The target was a phosphoesterase from Bacillota.

Target sequence: MKIGVISDTHIPRASKAVPKEVFKIFSGAELIIHAGDIVEEAAIKELESIAPVIAVHGNRDSEELKSSLPENRILTLKGFRIGVLHGHGEKGTTLSRMPEFFKDEALDCIIFGHSHIPYNQMINNTLYFNPGSPTAKKRQKYPSVGIIVLDNEIHASIEYLQTK

Starting nanobody binder, numbered sequentially along the chain: QVQLQESGGGLVQPGGSLRLSCAASGRTDSRQFMSWFRQAPGKEREFVATAFLGNDAKFYADSVQGRFTVSRDNAKNTVYLQMNSLKPEDTAVYYCAIGRPVLGRMNYDYWGQGTQVTVSS

The two are predicted to dock like this:
Amino acid sequence: MKIGVISDTHIPRASKAVPKEVFKIFSGAELIIHAGDIVEEAAIKELESIAPVIAVHGNRDSEELKSSLPENRILTLKGFRIGVLHGHGEKGTTLSRMPEFFKDEALDCIIFGHSHIPYNQMINNTLYFNPGSPTAKKRQKYPSVGIIVLDNEIHASIEYLQTK
Amino acid sequence: QVQLQESGGGLVQPGGSLRLSCAASGRTDSRQFMSWFRQAPGKEREFVATAFLGNDAKFYADSVQGRFTVSRDNAKNTVYLQMNSLKPEDTAVYYCAIGRPVLGRMNYDYWGQGTQVTVSS
């Protein structure tokens, strides 16, 4: 099962549209997970041409999006339990907030965003995955998205875009 | 354009099991999902579980996690809710619904008429 993972698109503020390379990378995905900071729904509508999109809200999202999208989601995919949270907050770092938020859950993977920093590491039998941002500009070294492939294991990769 | 029919409800003792079915008549597609909701007398309808029709994505309410399992048979256009370790607080009318994600939101287009589940000693 191939899953497209995307976060912090910030459309139209950071870019007018989802970068075209994302559509090539997400080709054949069965599901797309957006970890928040969408800004405008148009970005989701573009991604829906590829696969169903499931989203959580982020701190930069409109009040409409915040009221209509949940703060977090927990999915079961191929028997794996996957938590999704944008990860914004006032205390600690984005990464440090993830274990505390999901402390009562037995998760195989936590998908988050907010920092715009790609992250892909196993910690205490839980995969922590941040796809970065596909619309990164001068403040970020590389724009990126994520791919997760599920079979008997979780295979996760950060996919860097060639264009800014 | 889709009609939903729930079945499999009944009376069961605490700790028992039931399997609900939701058969869809009409056209469905791979971007849709089917969900279970329940409503106890005098309470609001609450989410129970969801199964996507075109992938393996599933969601569960915290109150049923580990006790209930949702599954599908695409050949029969049917979604099942296996309910184990039933408790008196699971007593409700159980509804199925079909929808699709719209702009990242879970949107429900059609609802069934419900099936009664009663858990009593």
């Amino acid at each position: 099962m191939k899953i497209g993972v995307i976060s912090d698109t910030h459309i139209p503020r950071a870019s007018k549209a989802v970068p075209k390379e994302v559509f090539k990378i997400f080709s054949g995905a069965e599901l797309i997970i957006h970890a928040g900071d969408i800004v405008e729904e148009a970005a989701i509508k573009e991604l829906e041409s590829i696969a169903p999109v499931i989203a959580v809200h982020g701190n930069r999202d409109s009040e409409e999006l915040k009221s209509s999208l949940p703060e977090n989601r927990i999915l079961t995919l191929k028997g794996f339990r996957i938590g999704v949270l944008h990860g914004h907050g006032e205390k600690g770092t984005t990464l440090s907030r993830m274990p505390e938020f999901f402390k009562d859950e037995a998760l195989d993977c936590i998908i988050f965003g907010h920092s715009h920093i790609p992250y892909n590491q196993m910690i205490n039998n839980t995969l922590y995955f941040n796809p970065g941002s596909p619309t990164a500009k001068k403040r970020q070294k590389y724009p990126s998205v994520g791919i997760i492939v599920l079979d008997n294991e979780i295979h996760a990769s950060i996919e860097y875009l060639q264009t800014k | 354009q889709v009609q939903l029919q729930e079945s499999g409800g009944g009376l069961v003792q605490p700790g028992g099991s039931l399997r609900l079915s939701c058969a869809a008549s009409g056209r469905t597609d791979s971007r849709q999902f089917m969900s279970w909701f329940r409503q106890a007398p005098g309470k609001e309808r609450e989410f129970v579980a969801t199964a996507f029709l075109g992938n393996d994505a599933k969601f569960y309410a915290d109150s049923v996690q580990g006790r209930f399992t949702v599954s599908r048979d695409n050949a029969k256009n049917t979604v099942y809710l296996q309910m184990n370790s039933l408790k008196p607080e699971d007593t409700a009318v159980y509804y199925c619904a079909i929808g699709r994600p719209v702009l990242g939101r879970m949107n429900y287009d059609y609802w069934g008429q419900g099936t009664q589940v009663t858990v009593s000693s």

All structures and outcomes described here were computer predictions, and none was measured in a laboratory.

Trial 1 introduced N55R, P101H and R105Y into the starting binder. In CDR2, Asn55 had touched target Met1 and hydrogen-bonded to the Glu30 backbone. In CDR3, Pro101 had rested on target Ile54, while Arg105 had formed a salt bridge with Glu41 and a hydrogen bond with Ser68. Together the substitutions were predicted to weaken the interaction greatly. No reliable pose emerged. Tyrosine could not have supplied arginine's positive charge, but any of the substitutions may have contributed.

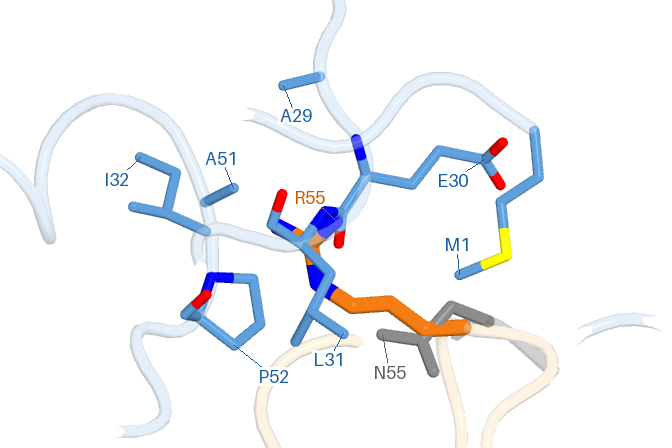
N55R overlaid on the earlier pose near target Met1, Glu30 and Pro52, with the old side chain gray, the new one orange and target residues blue. In every panel, a dashed line is a polar contact in that particular model; a bond that most other predictions lack is treated as absent in the text.

Trial 2 made N55P alone in the starting binder, removing the amide that had reached target Met1 and Glu30. The modelled grip tightened greatly, and this variant became the parent sequence, the best design so far and the basis for further substitutions. Pro55 lay against target Glu30, and neighboring binder Asp56 now hydrogen-bonded to target Lys78 backbone to backbone. Proline restricts backbone rotation and may have held CDR2 in a shape suited to that pairing.

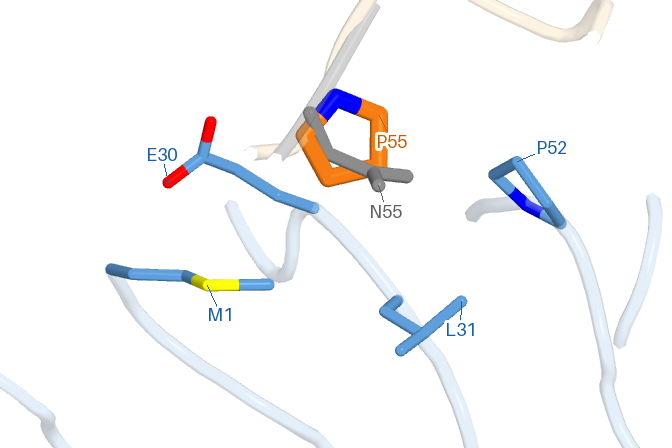
N55P beside target Met1, Glu30, Leu31 and Pro52.

Trial 3 combined D56Q, L103Q and R105H. Binder Asp56 had paired with target Lys78, Leu103 had lain against Glu41 and Lys45 with its backbone bonded to Glu48, and Arg105 had engaged Glu41 and Ser68. Predicted binding was far worse than that of the parent sequence. The variant could not be placed with confidence. It had lost a hydrophobic side chain and both a negative and a positive charge, so no single cause could be assigned.

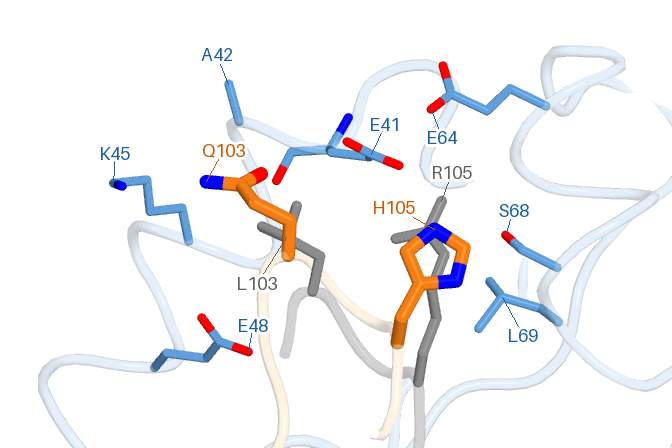
R105H and L103Q overlaid on the earlier pose near target Glu41, Lys45, Glu48 and Ser68.

Trial 4 tested F52I, D56E and L103A. Binder Phe52 had covered target Pro52 and Ile54, Asp56 had held Lys78, and Leu103 had met the helix bearing Glu41, Lys45 and Glu48. The set sharply weakened the computed interaction. Ile52 and Ala103 kept their predecessors' partners, although with smaller side chains, whereas Glu56 lost target Lys78 and only grazed Thr76. Since the charge at binder position 56 was preserved, side-chain length may have mattered there, but reduced hydrophobic burial at the other positions was also a possible cause.

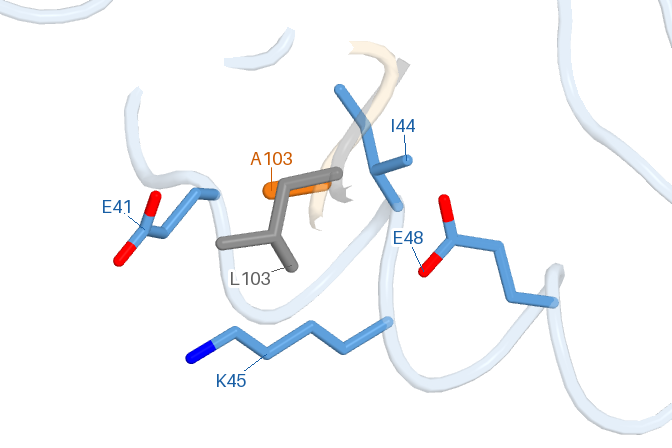
L103A beside target Glu41, Ile44, Lys45 and Glu48.

Trial 5 paired K58S in CDR2 with P101W in CDR3. Binder Lys58 had shared a backbone hydrogen bond with Thr76 on a target strand, and Pro101 had touched target Pro52. The predicted grip tightened, and both substitutions entered the parent sequence. Ser58 kept the backbone bond, and Trp101 spread across target Pro52, Ile54 and Arg73. Binder Phe52 and Pro55 gained contact with target Leu31 and Met1, respectively, while binder Phe59 left Ile54. Either the broad indole ring or the smaller residue at the strand pairing could have helped.

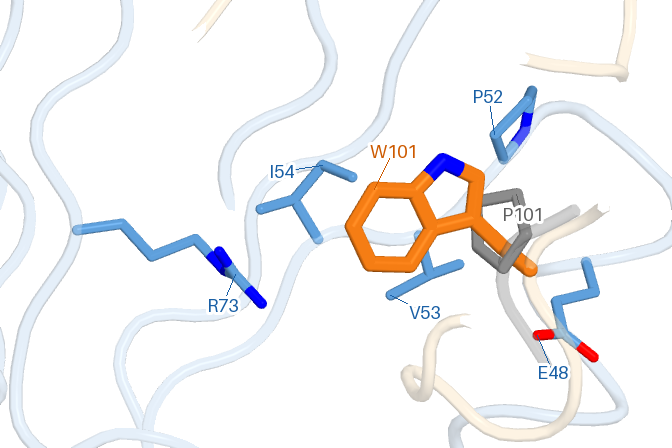
P101W beside target Pro52, Val53, Ile54 and Arg73.

Trial 6 applied the reversions S58K and W101P together with G104V. Binder Ser58 had paired with target Thr76, Trp101 had covered Pro52, Ile54 and Arg73, and the Gly104 backbone had bonded to Glu48. Modelled binding was worse than that of the parent sequence. Lys58 retained the backbone bond, Pro101 made only glancing contact, and Val104 reached target Ile44, Val53, Ala55 and Leu69 while still bonding to Glu48. This hydrophobic packing apparently did not make up for the reversions, although valine's own effect was not isolated.

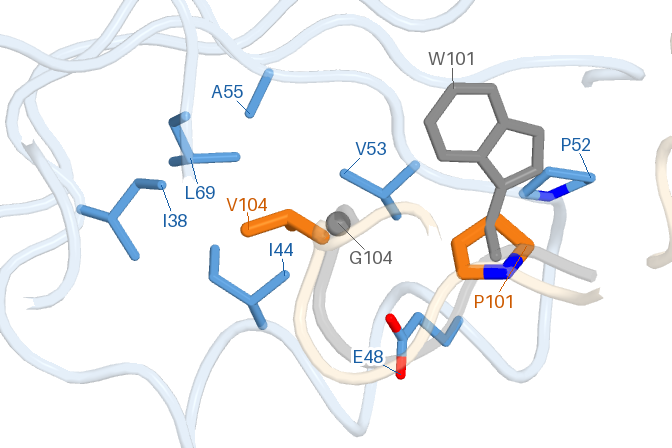
G104V and W101P near target Ile44, Glu48, Pro52, Val53 and Leu69.

Trial 7 made V102I in CDR3, where the valine had only brushed target Glu48. The substitution left the predicted interaction essentially unchanged and was not retained. Ile102 was just as peripheral, so its additional carbon probably found little surface to bury.

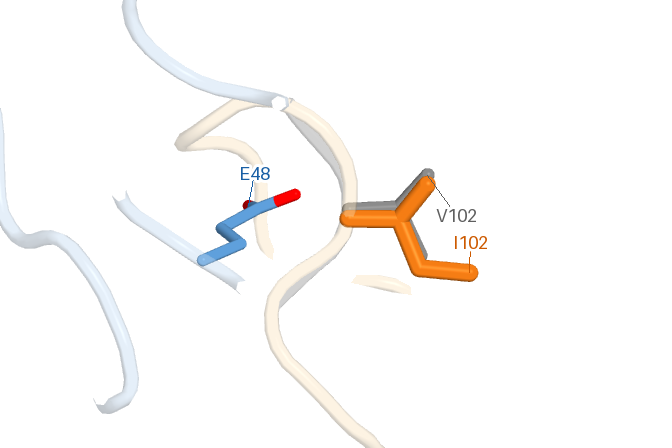
V102I beside target Glu48.

Trial 8 combined A57L and S58T in CDR2. Binder Ala57 had made marginal contact with target Thr76 and Leu77, and Ser58 had bonded to the Thr76 backbone. The computed grip loosened greatly. Leu57 settled among target Leu31, Ile54, Leu75 and Leu77, and Thr58 kept the backbone bond. Elsewhere, binder Trp101 gained a hydrogen bond to the target Val53 backbone, but binder Arg31, Phe52 and Pro55 lost their respective contacts with target Pro52, Leu31 and Met1. Although leucine matched this hydrophobic patch chemically, the added bulk may have displaced the loops.

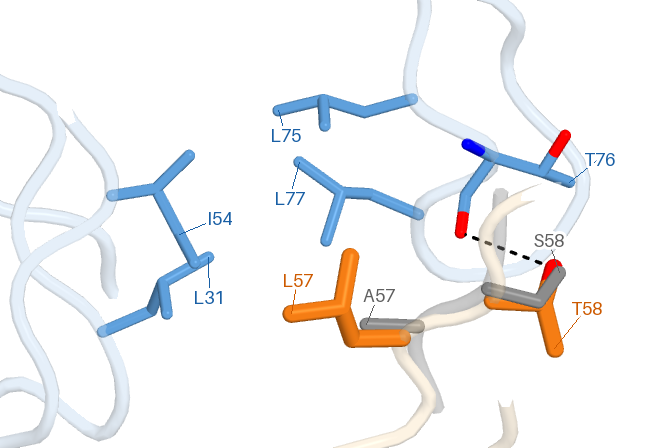
A57L and S58T near target Leu31, Ile54, Leu75, Thr76 and Leu77.

Trial 9 introduced R31Y, F52Y and D56T. In CDR1, Arg31 had hydrogen-bonded to the backbone of target Glu48, Ser49 and Ile50 and touched Pro52. Binder Phe52 had lain on target Leu31 and Ile54, and Asp56 on Lys78. Predicted binding fell far below that of the parent sequence. No dependable arrangement was obtained. Arginine suits the exposed carbonyls at the end of a helix, and tyrosine probably could not replace it there, though the CDR2 substitutions may have been equally responsible.

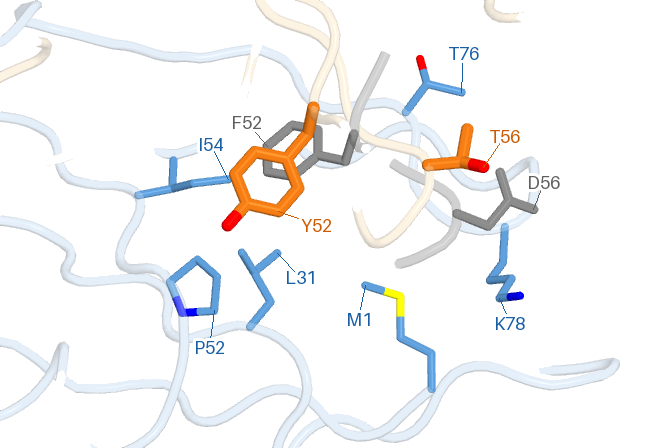
D56T and F52Y near target Leu31, Pro52, Ile54 and Lys78.

Trial 10 made G104K alone, at the CDR3 glycine whose backbone had bonded to target Glu48. The substitution was predicted to weaken the interaction greatly. Lys104 formed salt bridges with target Glu41 and Glu64 and touched Ser68, but the Glu48 bond disappeared and binder Trp101 left target Pro52. The loop may have needed glycine's small size or backbone freedom, and exposed salt bridges often gain little over contact with water.

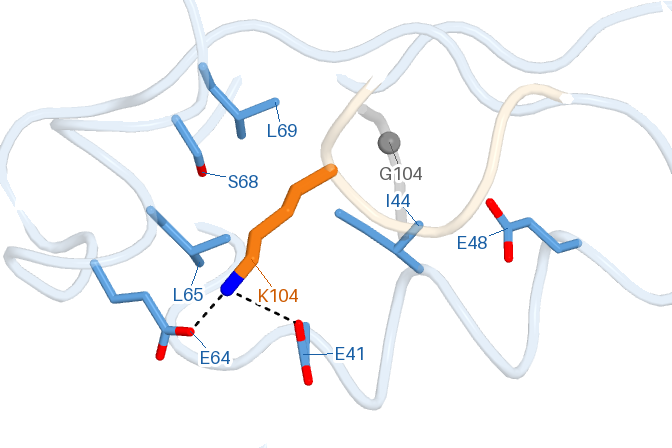
G104K near target Glu41, Glu48, Glu64 and Ser68.

Trial 11 tested W101T, removing the binder ring that had covered target Pro52, Ile54 and Arg73. The modelled grip neither tightened nor loosened appreciably, and the parent sequence kept tryptophan. Thr101 merely skimmed target Glu48, Pro52 and Val53, while binder Phe52 moved from target Leu31 to Pro52. The ring's packing thus appeared dispensable, which cautioned against crediting it alone for the gain in trial 5.

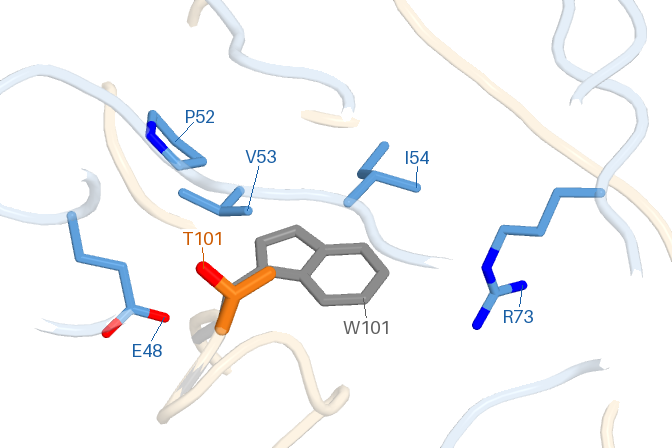
W101T near target Glu48, Pro52, Val53, Ile54 and Arg73.

Trial 12 combined P55Y and D56V. Binder Pro55 had touched target Met1, and Asp56 had rested against Lys78 with their backbones bonded. Computed binding was much poorer than that of the parent sequence. The position of the binder became uncertain. Removing proline's constraint and placing a branched hydrophobic residue beside it could each have disturbed this part of CDR2.

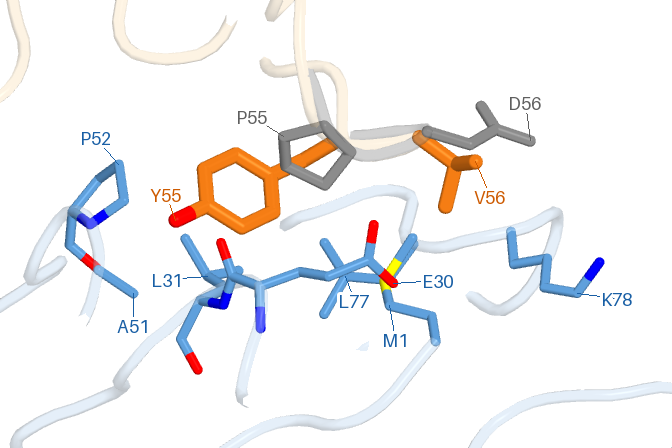
P55Y and D56V overlaid on the earlier pose near target Met1, Glu30 and Lys78.

Trial 13 made S58T alone, at the binder serine paired with the target Thr76 backbone. The substitution weakened the predicted interaction. Thr58 preserved the bond, so the contacts did not explain the decline. The loss was smaller than in trial 8, suggesting that A57L had added a penalty there.

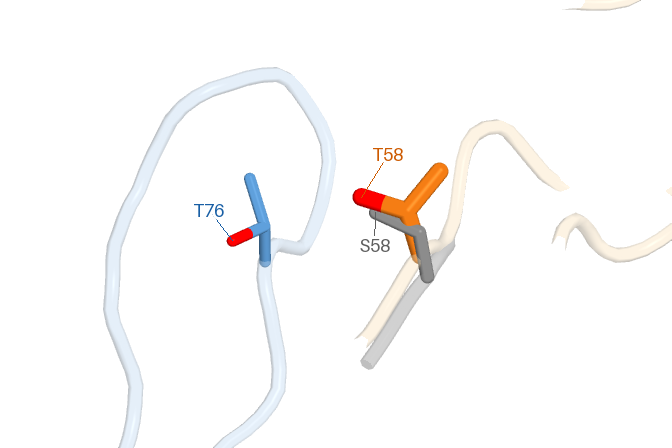
S58T beside target Thr76.

Trial 14 paired the reversion P55N with R105M. Binder Pro55 had contacted target Met1, while Arg105 had formed its salt bridge with Glu41 and hydrogen bond with Ser68. The predicted grip loosened greatly. No convincing pose was found. Asparagine had been compatible with a defined pose in the starting binder, which cast suspicion on the uncharged methionine, although trial 2 implied that losing proline was also costly.

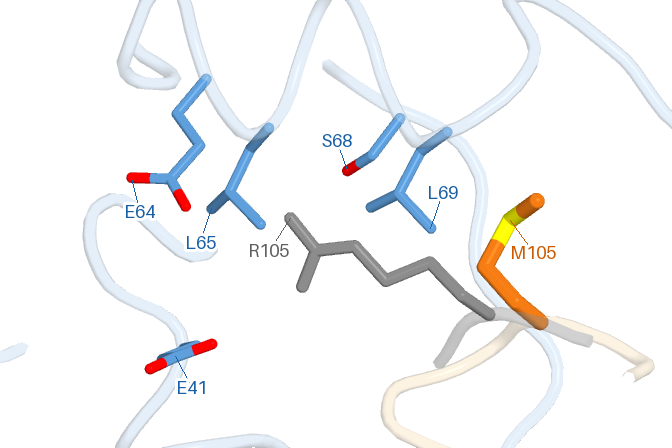
R105M near target Glu41, Glu64 and Ser68.

Trial 15 combined R31K, A57L and S58A. Binder Arg31 had bonded to the target backbone from Glu48 to Ile50, Ala57 had lightly touched Thr76 and Leu77, and Ser58 had paired with Thr76. Modelled binding was far worse than that of the parent sequence. The complex had no well-supported pose. Lysine kept the charge but lacked arginine's broad hydrogen-bonding group; that difference, leucine's bulk or the missing serine hydroxyl may have contributed.

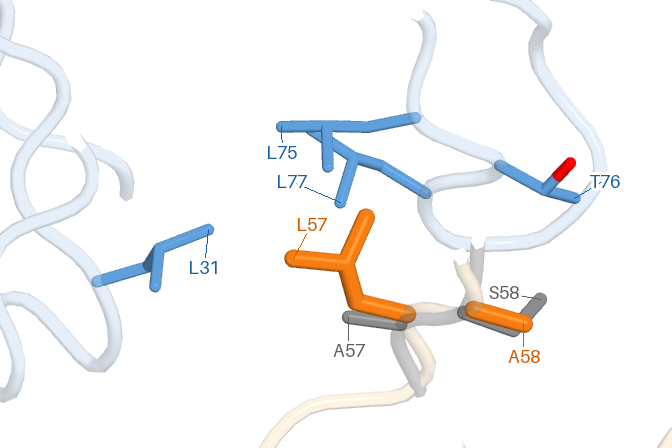
A57L and S58A overlaid on the earlier pose near target Leu31, Leu75, Thr76 and Leu77.

Trial 16 introduced F33I in CDR1 with V102I and N107K in CDR3. Binder Phe33 and Asn107 had made no persistent target contact, and Val102 had only grazed target Glu48. The set strengthened the predicted interaction and was carried forward. The new side chains were no more engaged than the old. However, binder Trp101 gained packing and a hydrogen bond to the backbone at target Val53, and Leu103 reached target Ile44, while the contacts of binder Phe52 with Leu31, Pro55 with Met1 and Gly104 with Glu48 lapsed. Because V102I alone had been neutral, F33I, N107K or the combination probably acted indirectly, perhaps by repositioning CDR3.

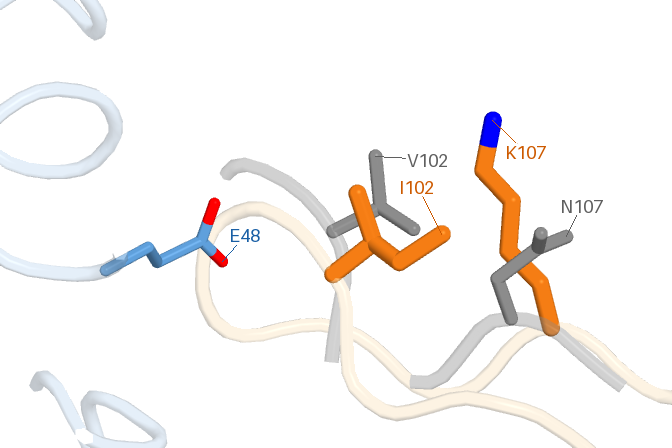
V102I and N107K with target Glu48.

This variant was the best overall. It carried F33I, N55P, K58S, P101W, V102I and N107K, had a confidently modelled interface and was predicted to bind far better than the starting design.

Final sequence: QVQLQESGGGLVQPGGSLRLSCAASGRTDSRQIMSWFRQAPGKEREFVATAFLGPDASFYADSVQGRFTVSRDNAKNTVYLQMNSLKPEDTAVYYCAIGRWILGRMKYDYWGQGTQVTVSS

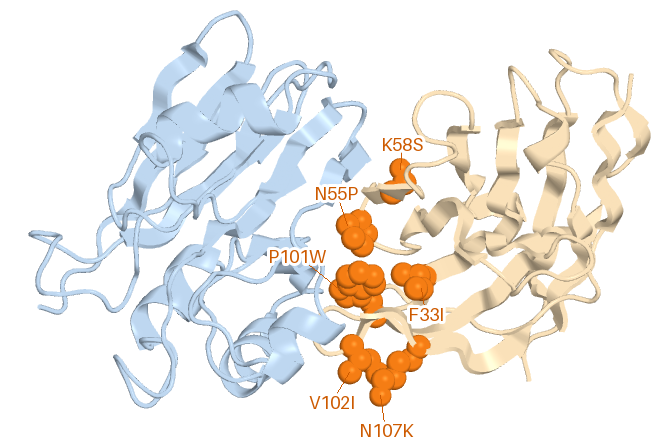
The whole final complex, with the target pale blue, the binder pale orange and side chains that differ from the start as orange spheres.

For this target, the predictions favored a CDR2 that paired its backbone with target Thr76 and Lys78 through binder positions 58 and 56. Proline at 55 gave the clearest individual gain, serine was preferred to threonine at 58, and the best designs kept aspartate at 56 and a small alanine at 57. Binder Phe52 and Phe59 supplied aromatic packing, the former on target Pro52 and Ile54 and the latter on Arg73 and Leu75.

Along the target's helices, the favored binder had Arg31 donating a hydrogen bond to the Glu48 backbone, a hydrophobic Leu103 against Ile44 and Lys45, and a positively charged Arg105 at Glu41 and Ser68. These residues were only replaced in combinations, so their individual importance remained inferred. Position 101 accepted tryptophan or threonine, and 102 accepted valine or isoleucine. The predictions disfavored lysine in place of Gly104, added bulk at 57 and combinations that removed either arginine, and extra hydrophobic contacts or salt bridges did not by themselves ensure better modelled binding.